The surface we are looking at belongs to a chromate resistance protein from Gordonia. It is mostly helical, with a short strand and some loops alongside. Arginines and glutamates dominate it, interrupted by an exposed tryptophan and a few small nonpolar side chains.

Here is the target: MTEAWVMLVYRVPREPSTPRIAIWRKLRRYGAYQLTDGVVLLPASPRTREQLEWVAEDAVSAGGSGEVWEAAPTNPAELERIRTELQEARGAEYAEIVAEAQHVAEHADPAKQLGALRRRFREITRRDHFPTESRETARQALRTLADQVVEAEPARPS

And here is our starting binder, a nanobody: QVQLVETGGGLVQPGGSLRLSCAASGFVFKYRDMGWARQVPGKGLEWVSYISGRGIISYQDSVKGRFTISRDNAKSTVYLQMNSLKPEDTAVYYCATDSGGSIDILEWDSWGQGTQVTVSS

Computed backbone of the complex, before any changes:
Amino acid sequence: MTEAWVMLVYRVPREPSTPRIAIWRKLRRYGAYQLTDGVVLLPASPRTREQLEWVAEDAVSAGGSGEVWEAAPTNPAELERIRTELQEARGAEYAEIVAEAQHVAEHADPAKQLGALRRRFREITRRDHFPTESRETARQALRTLADQVVEAEPARPS
Amino acid sequence: QVQLVETGGGLVQPGGSLRLSCAASGFVFKYRDMGWARQVPGKGLEWVSYISGRGIISYQDSVKGRFTISRDNAKSTVYLQMNSLKPEDTAVYYCATDSGGSIDILEWDSWGQGTQVTVSS
Repeated sequence: MTEAWVMLVYRVPREPSTPRIAIWRKLRRYGAYQLTDGVVLLPASPRTREQLEWVAEDAVSAGGSGEVWEAAPTNPAELERIRTELQEARGAEYAEIVAEAQHVAEHADPAKQLGALRRRFREITRRDHFPTESRETARQALRTLADQVVEAEPARPS
Repeated sequence: QVQLVETGGGLVQPGGSLRLSCAASGFVFKYRDMGWARQVPGKGLEWVSYISGRGIISYQDSVKGRFTISRDNAKSTVYLQMNSLKPEDTAVYYCATDSGGSIDILEWDSWGQGTQVTVSS
């Protein structure tokens, strides 16, 4: 059984630009795949359907239109390409966390840096619909950093 | 580490042109939304132009038709071509990006050092 998707078909006037930017950044935050201008996809779930319905309402409020459909690519190669592109986008974000974790010893406040990296990791996981090994690599890098931060704190007497 | 380095500022007469460049490093550039902002003397910081990773472009009304934003993902560089410059375009111009999924443009978290543009006869 092929995986179902929710598709948002929307239009927003070119001006003013603020609502169009806000909609695009919301769709990126949800991890949506842009099929073409004005058409985006998410894997189907109650959560993702609700997310796209909110964006459809935003498009209408901005003077445009928005419709949410259930759909699936009929070509298996297209489905695999979409999954791969979403995985690569998340993988790049996880790689940034791993790289930044390697430089924490250079940071003025390593515990604060760890907290910021943990928040970024959680945000990425919320939009990571097709997890790969890159997520586990980032999770382990944060575990290693957390151990290093704890070991740097002095032991308390008594 | 995210680094953004602006170049191309200078002194120019009204009606002139400048091209700003912003070299980016420390992140996967093709996935990032990029933008330009300017610090106008006496008026504070204002947004100038925006380009998404997928090529959605927007401009502040006062620069529309005169300024053009573009990006070169192979060079990790964003550009601002500024034509028909006016004295009110005088400002420090900053390149910016955001690491998260923030919707609020004012919360963008990575900024360059800025480059001065002065439009004066």

Residues are numbered sequentially along each chain, without antibody numbering. Nothing here has been measured: the structures and all changes in binding are a model's predictions. We compare each variant with the baseline, the best design up to that point.

## Y50N and S52Y

We begin in CDR2 with Y50N and S52Y, and predicted affinity falls. One aromatic ring goes and another arrives nearby. Neither the start nor the variant can be placed reliably on the target, so contacts offer no explanation.

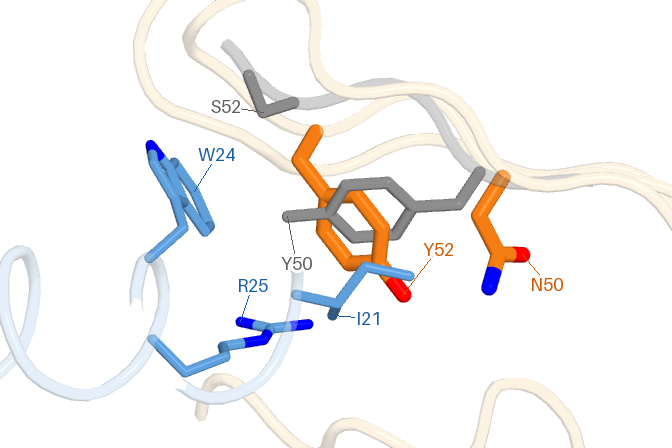
Y50N and S52Y near target Ile21, Trp24 and Arg25, with old side chains gray, new ones orange and target residues blue. Dashes in these pictures mark polar contacts in a single prediction; the description keeps to bonds found in a majority of the models.

## D104N

With D104N in CDR3, computed binding goes down. The substitution removes a negative charge while preserving shape, but the placement stays too uncertain to say what that costs.

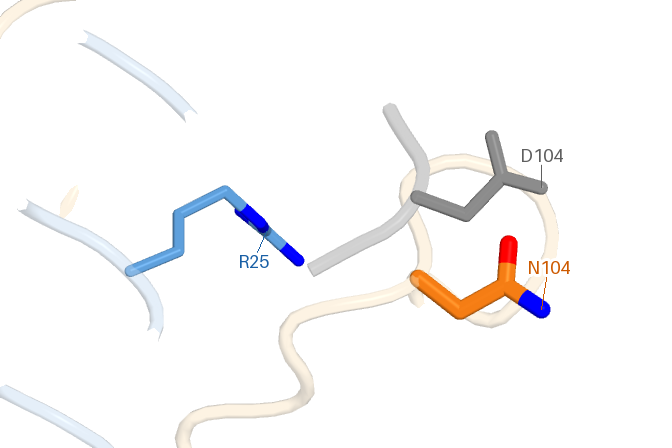
D104N beside target Arg25.

## G100P

G100P, also in CDR3, is favored by the calculation and becomes the baseline. We now have a credible complex, in which Pro100 rests against the target's Glu93 and hydrogen-bonds through its backbone to Arg28. Proline restricts a backbone that glycine leaves flexible, so it may hold the loop in a useful shape.

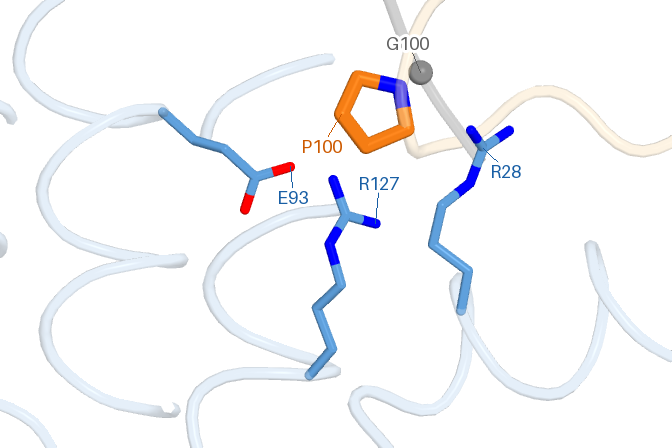
G100P with target Arg28, Glu93 and Arg127.

## I57G and I105R

Pair I57G in CDR2 with I105R in CDR3, and predicted binding is weaker. The binder's Ile57 has no persistent partner, but Ile105 lies against the target's Ile21. Arginine may spoil that nonpolar contact, or glycine may loosen CDR2; the variant's position is unresolved.

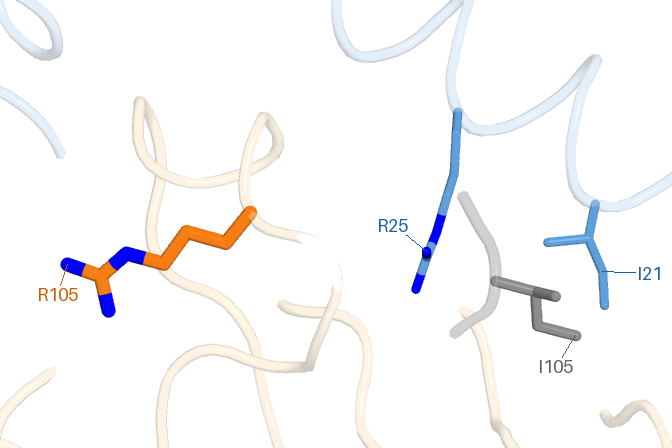
I105R near target Ile21 and Arg25, overlaid on the earlier design's pose.

## R54Y and D98N

R54Y in CDR2 and D98N in CDR3 send computed binding sharply down. In the baseline, the binder's Arg54 leans on the target's Trp24, and Asp98 forms salt bridges with Arg25 and Arg28. Neutral asparagine cannot keep that charge pairing, a plausible reason, though not an isolated one, that the complex becomes uncertain.

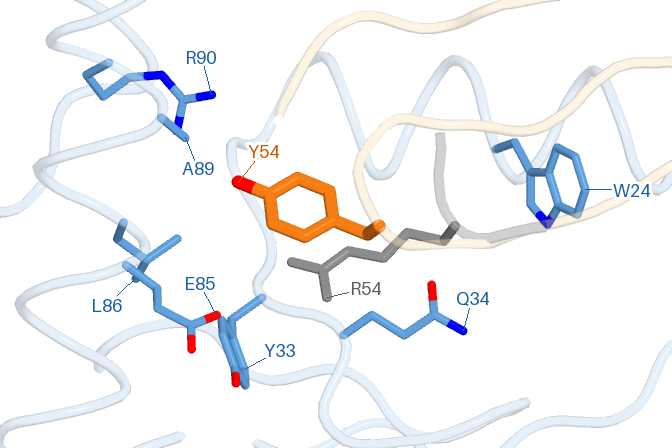
R54Y with target Trp24, Tyr33, Gln34 and Glu85 among its neighbors.

## I56V and G101R

For I56V in CDR2 with G101R in CDR3, the predicted effect is strongly negative. The binder's Ile56 sits against target Arg20 and Trp24, while Gly101 grazes Arg29, Glu123 and Arg127. No reliable arrangement survives. Valine shortens one contact and arginine brings bulk and positive charge near other arginines; either could be responsible.

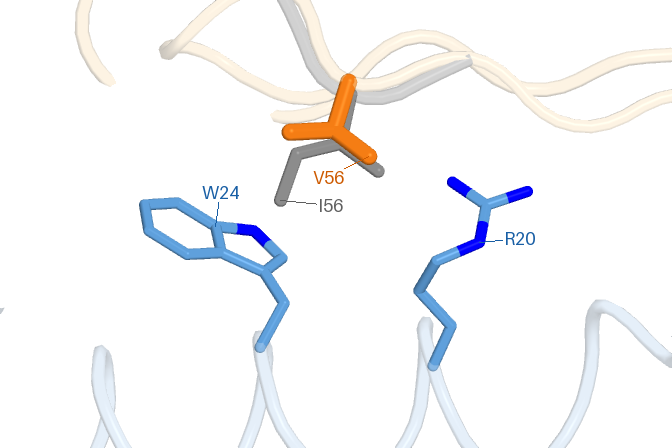
I56V near target Arg20 and Trp24, overlaid on the earlier design's pose.

## Y31F

Moving to CDR1, Y31F lowers predicted affinity. The binder's Tyr31 covers the target's Ala89 and Ala92. Phenylalanine keeps the ring, yet the placement becomes doubtful. That points to the hydroxyl, although the baseline shows no hydrogen bond to explain it.

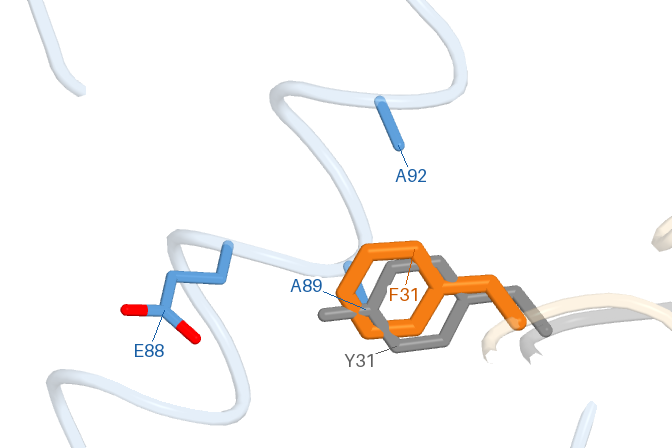
Y31F beside target Glu88, Ala89 and Ala92.

## I56L, S58F and D104N

Now combine I56L and S58F in CDR2 with D104N in CDR3: predicted affinity rises greatly, and all three enter the baseline. Where Ser58 hydrogen-bonded to the target's Ser17, Phe58 spreads over Arg20, Ile21 and Trp24. Leu56 keeps Trp24 and trades Arg20 for Asp37, while Asn104 retains the backbone hydrogen bond to Arg25.

Elsewhere, the binder's Tyr31 gains a hydrogen bond to Glu88, and its Asp33 loses a salt bridge to Arg25. Burying nonpolar surface under Phe58 is an attractive explanation, but we cannot apportion credit. Notice that D104N was disfavored alone, in a different background.

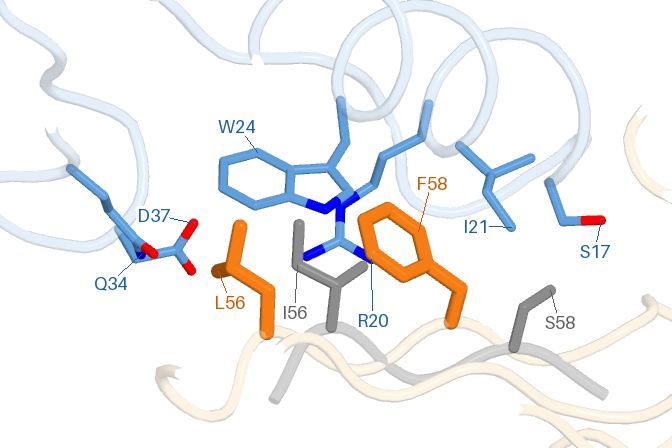
I56L and S58F with target Ser17, Arg20, Ile21, Trp24, Gln34 and Asp37.

## Y31K and P100K

Two lysines, Y31K in CDR1 and P100K in CDR3, make predicted binding much weaker. The binder's Tyr31 engages target Glu88 and Ala89, and Pro100 now nestles against Arg28, Arg29 and Arg127. The variant has no dependable placement, perhaps because it loses both rings and puts a positive charge among arginines.

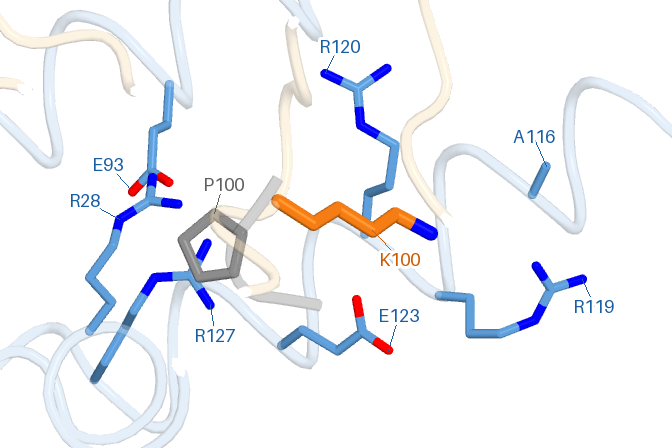
P100K near target Arg28, Glu93, Arg120 and Arg127, overlaid on the earlier design's pose.

## Y31W and F58K

Y31W in CDR1 with F58K in CDR2 is heavily disfavored by the calculation, which no longer settles on a complex. Tryptophan cannot reproduce the geometry of tyrosine's hydroxyl toward target Glu88. Lysine, meanwhile, probably makes a poor cover for Ile21 and Trp24, with Arg20 so close.

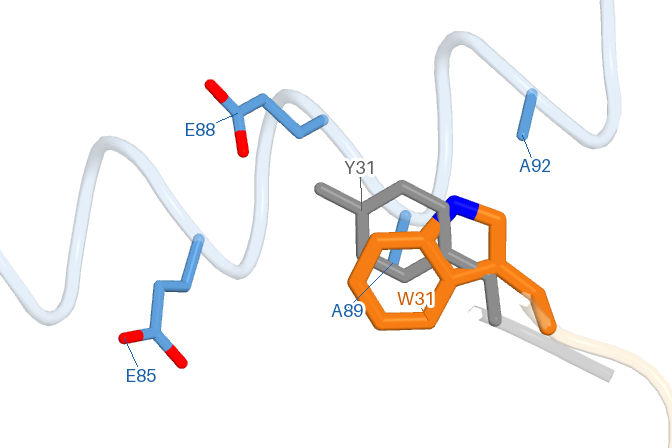
Y31W beside target Glu85, Glu88, Ala89 and Ala92.

## V28N, D33R and P100E

Computed binding drops steeply with V28N and D33R in CDR1 plus P100E in CDR3. The binder's Val28 touches target Ala92, and Asp33 hydrogen-bonds to Trp24 and pairs with Arg28. Reversing that charge likely creates repulsion. Glutamate might suit the arginines around position 100, but it sacrifices proline's rigidity. With the placement uncertain, these effects cannot be separated.

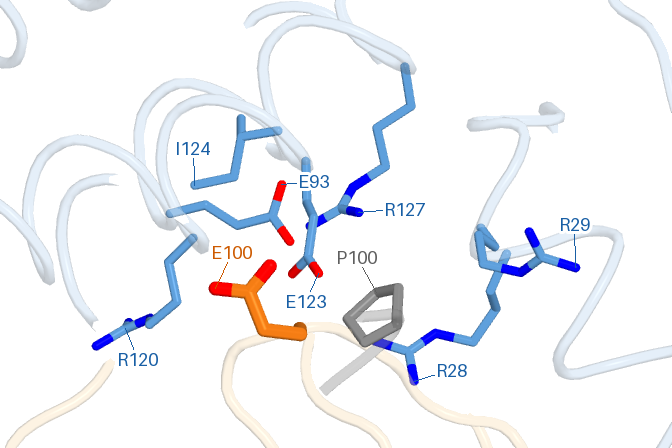
P100E near target Arg28, Arg29, Glu93 and Arg127, overlaid on the earlier design's pose.

## Y50F and I57T

Back in CDR2, Y50F and I57T make predicted binding stronger, and we carry both forward. Phe50 contacts the target's Ile21 and Trp24, as tyrosine did, and Thr57 preserves the backbone hydrogen bond to Arg20. Dropping a hydroxyl may suit that nonpolar patch, but these unchanged contacts don't explain the gain.

Farther away, the binder's Pro100 leaves Arg28 for Glu93, Glu96 and a backbone hydrogen bond to Arg120. Its Asp98 loses the salt bridge to Arg25.

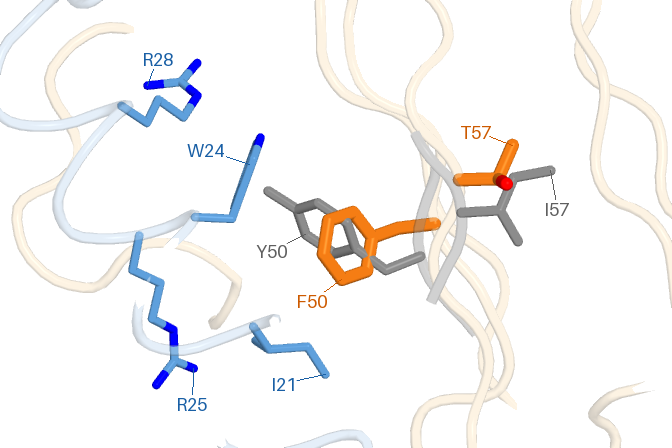
Y50F and I57T with target Ile21, Trp24, Arg25 and Arg28.

## V28N, F58W and I103R

With V28N, F58W and I103R, one in each CDR, predicted affinity falls a long way. The binder's Val28 meets target Ala92, Phe58 covers the Trp24 patch, and Ile103 lies along Glu123. Arginine could pair with that glutamate, but no convincing complex emerges. Tryptophan may be too large, or the loss of nonpolar contacts may dominate.

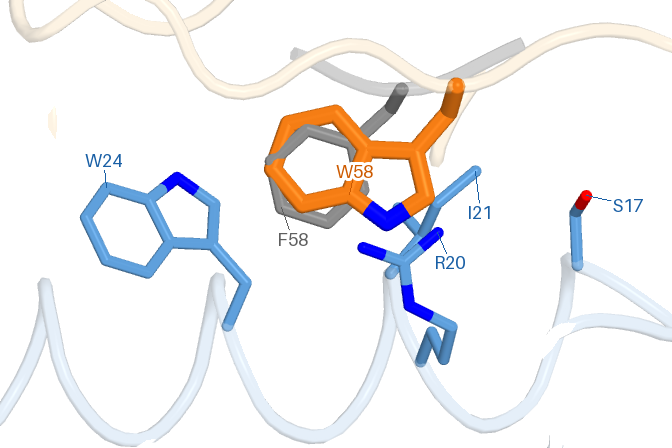
F58W against target Ser17, Arg20, Ile21 and Trp24.

## R32K and S99N

R32K in CDR1 and S99N in CDR3 leave computed binding essentially level, so the baseline stands. Lys32 keeps arginine's salt bridge to the target's Glu96, suggesting that either positive side chain serves. Ser99 only brushes Arg120, whereas Asn99 makes a backbone hydrogen bond to Arg25. The binder's Asp98 regains Arg25 while Pro100 loses Glu93, Glu96 and Arg120, so gains and losses may cancel.

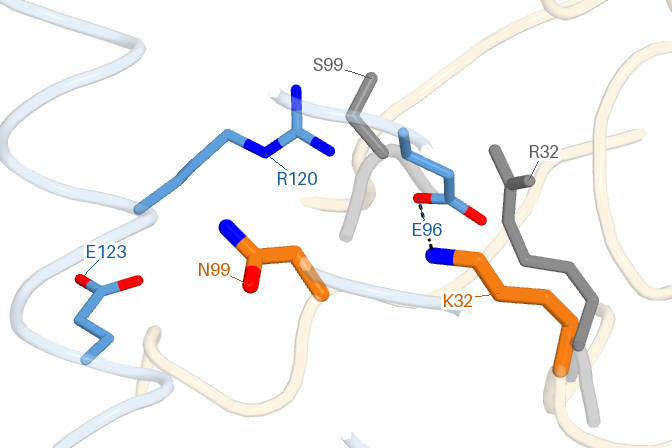
R32K and S99N with target Glu96, Arg120 and Glu123.

## Y31R, F58Y and Y59S

The predicted effect of Y31R in CDR1, with F58Y and Y59S in CDR2, is large and negative. Arginine removes the ring lying on target Glu88 and Ala89, and tyrosine brings a hydroxyl to the Trp24 patch. The binder's Tyr59 bonds to Ser17 through its backbone, which serine could also do in principle. The variant's orientation is unclear, as is the cause.

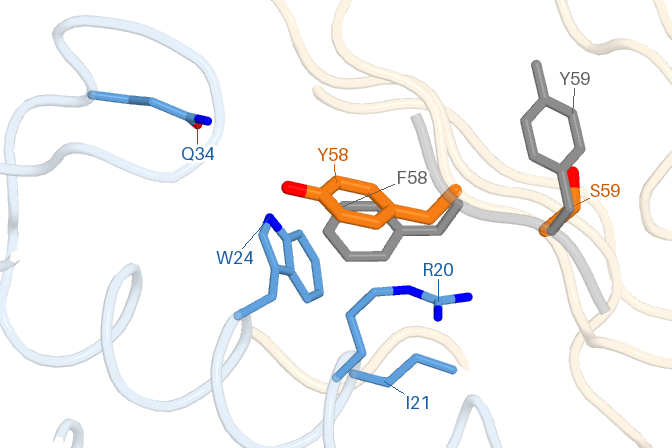
F58Y and Y59S with target Arg20, Ile21, Trp24 and Gln34.

## F58I, G101D and L106Y

F58I in CDR2, joined by G101D and L106Y in CDR3, weakens predicted binding considerably and leaves the complex undefined. Isoleucine offers the target's Trp24 patch no flat ring. The binder's Gly101 skims Arg120, Glu123, Ile124 and Arg127, where aspartate may not fit, and Leu106 rests on Trp24 and Arg25, where tyrosine could crowd.

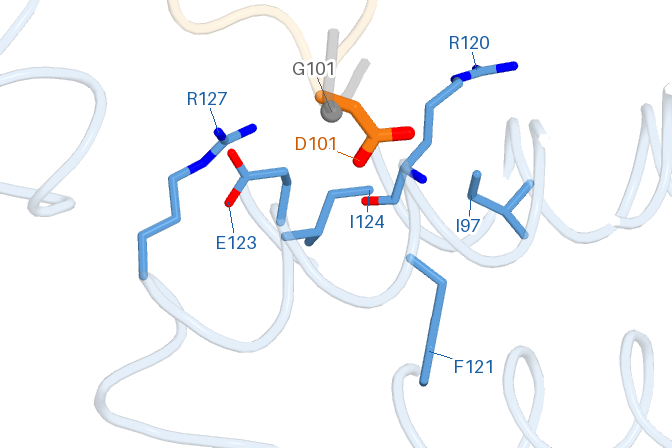
G101D near target Arg120, Glu123, Ile124 and Arg127, overlaid on the earlier design's pose.

## S102G

Computed binding goes down with S102G in CDR3. The binder's Ser102 makes only glancing contact with target Arg120, and glycine has no consistent partner. So small a contact explains little; added loop flexibility may be the cost.

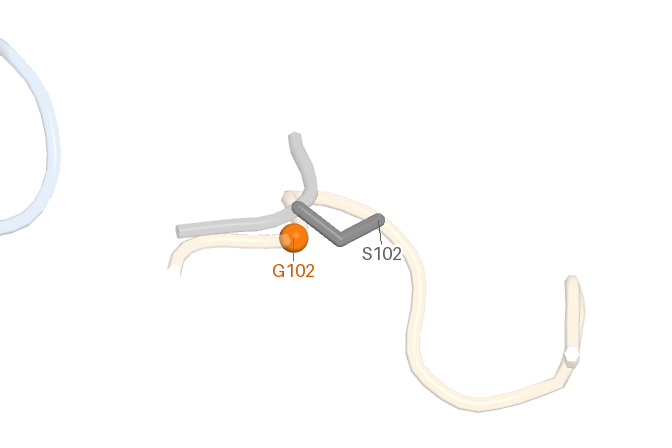
S102G, with no target residue close enough to draw.

## What this target wants

The best design carries Y50F, I56L, I57T, S58F, G100P and D104N, and its predicted binding is far stronger than the start's.

Its sequence is: QVQLVETGGGLVQPGGSLRLSCAASGFVFKYRDMGWARQVPGKGLEWVSFISGRGLTFYQDSVKGRFTISRDNAKSTVYLQMNSLKPEDTAVYYCATDSPGSINILEWDSWGQGTQVTVSS

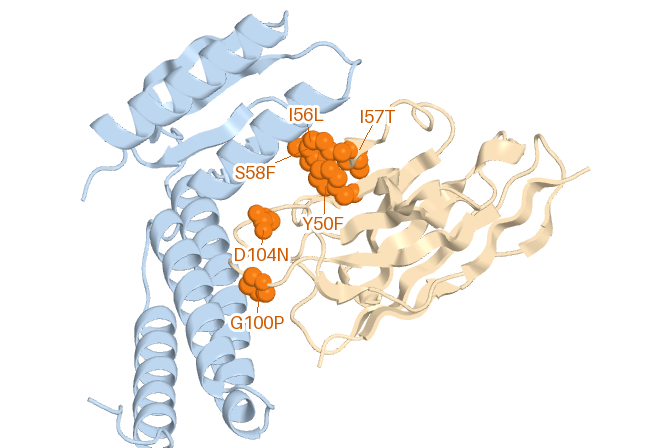
The final complex, with target pale blue, binder pale orange and side chains that differ from the start as orange spheres.

The predictions favor a nonpolar cover over the target's Ile21 and Trp24, supplied by the binder's Phe50, Phe58, Ile105, Leu106 and framework Trp47. They also favor tyrosine at binder position 31, reaching Glu88, and proline at 100, probably to stiffen CDR3.

Around that core, the modelled charges are complementary: binder Asp33 meets Arg28, a positive residue at 32 meets Glu96, and Arg54 meets Glu85. At the edge, framework Asp61 and Lys64 hydrogen-bond to the target's Ser17.

The calculation argues against removing the hydroxyl of binder Tyr31 or putting glycine at 102. It also disfavors every variant that replaces Phe58, enlarges Gly101 or brings a positive charge into CDR3, though those substitutions always come with others, so their individual costs remain inferences.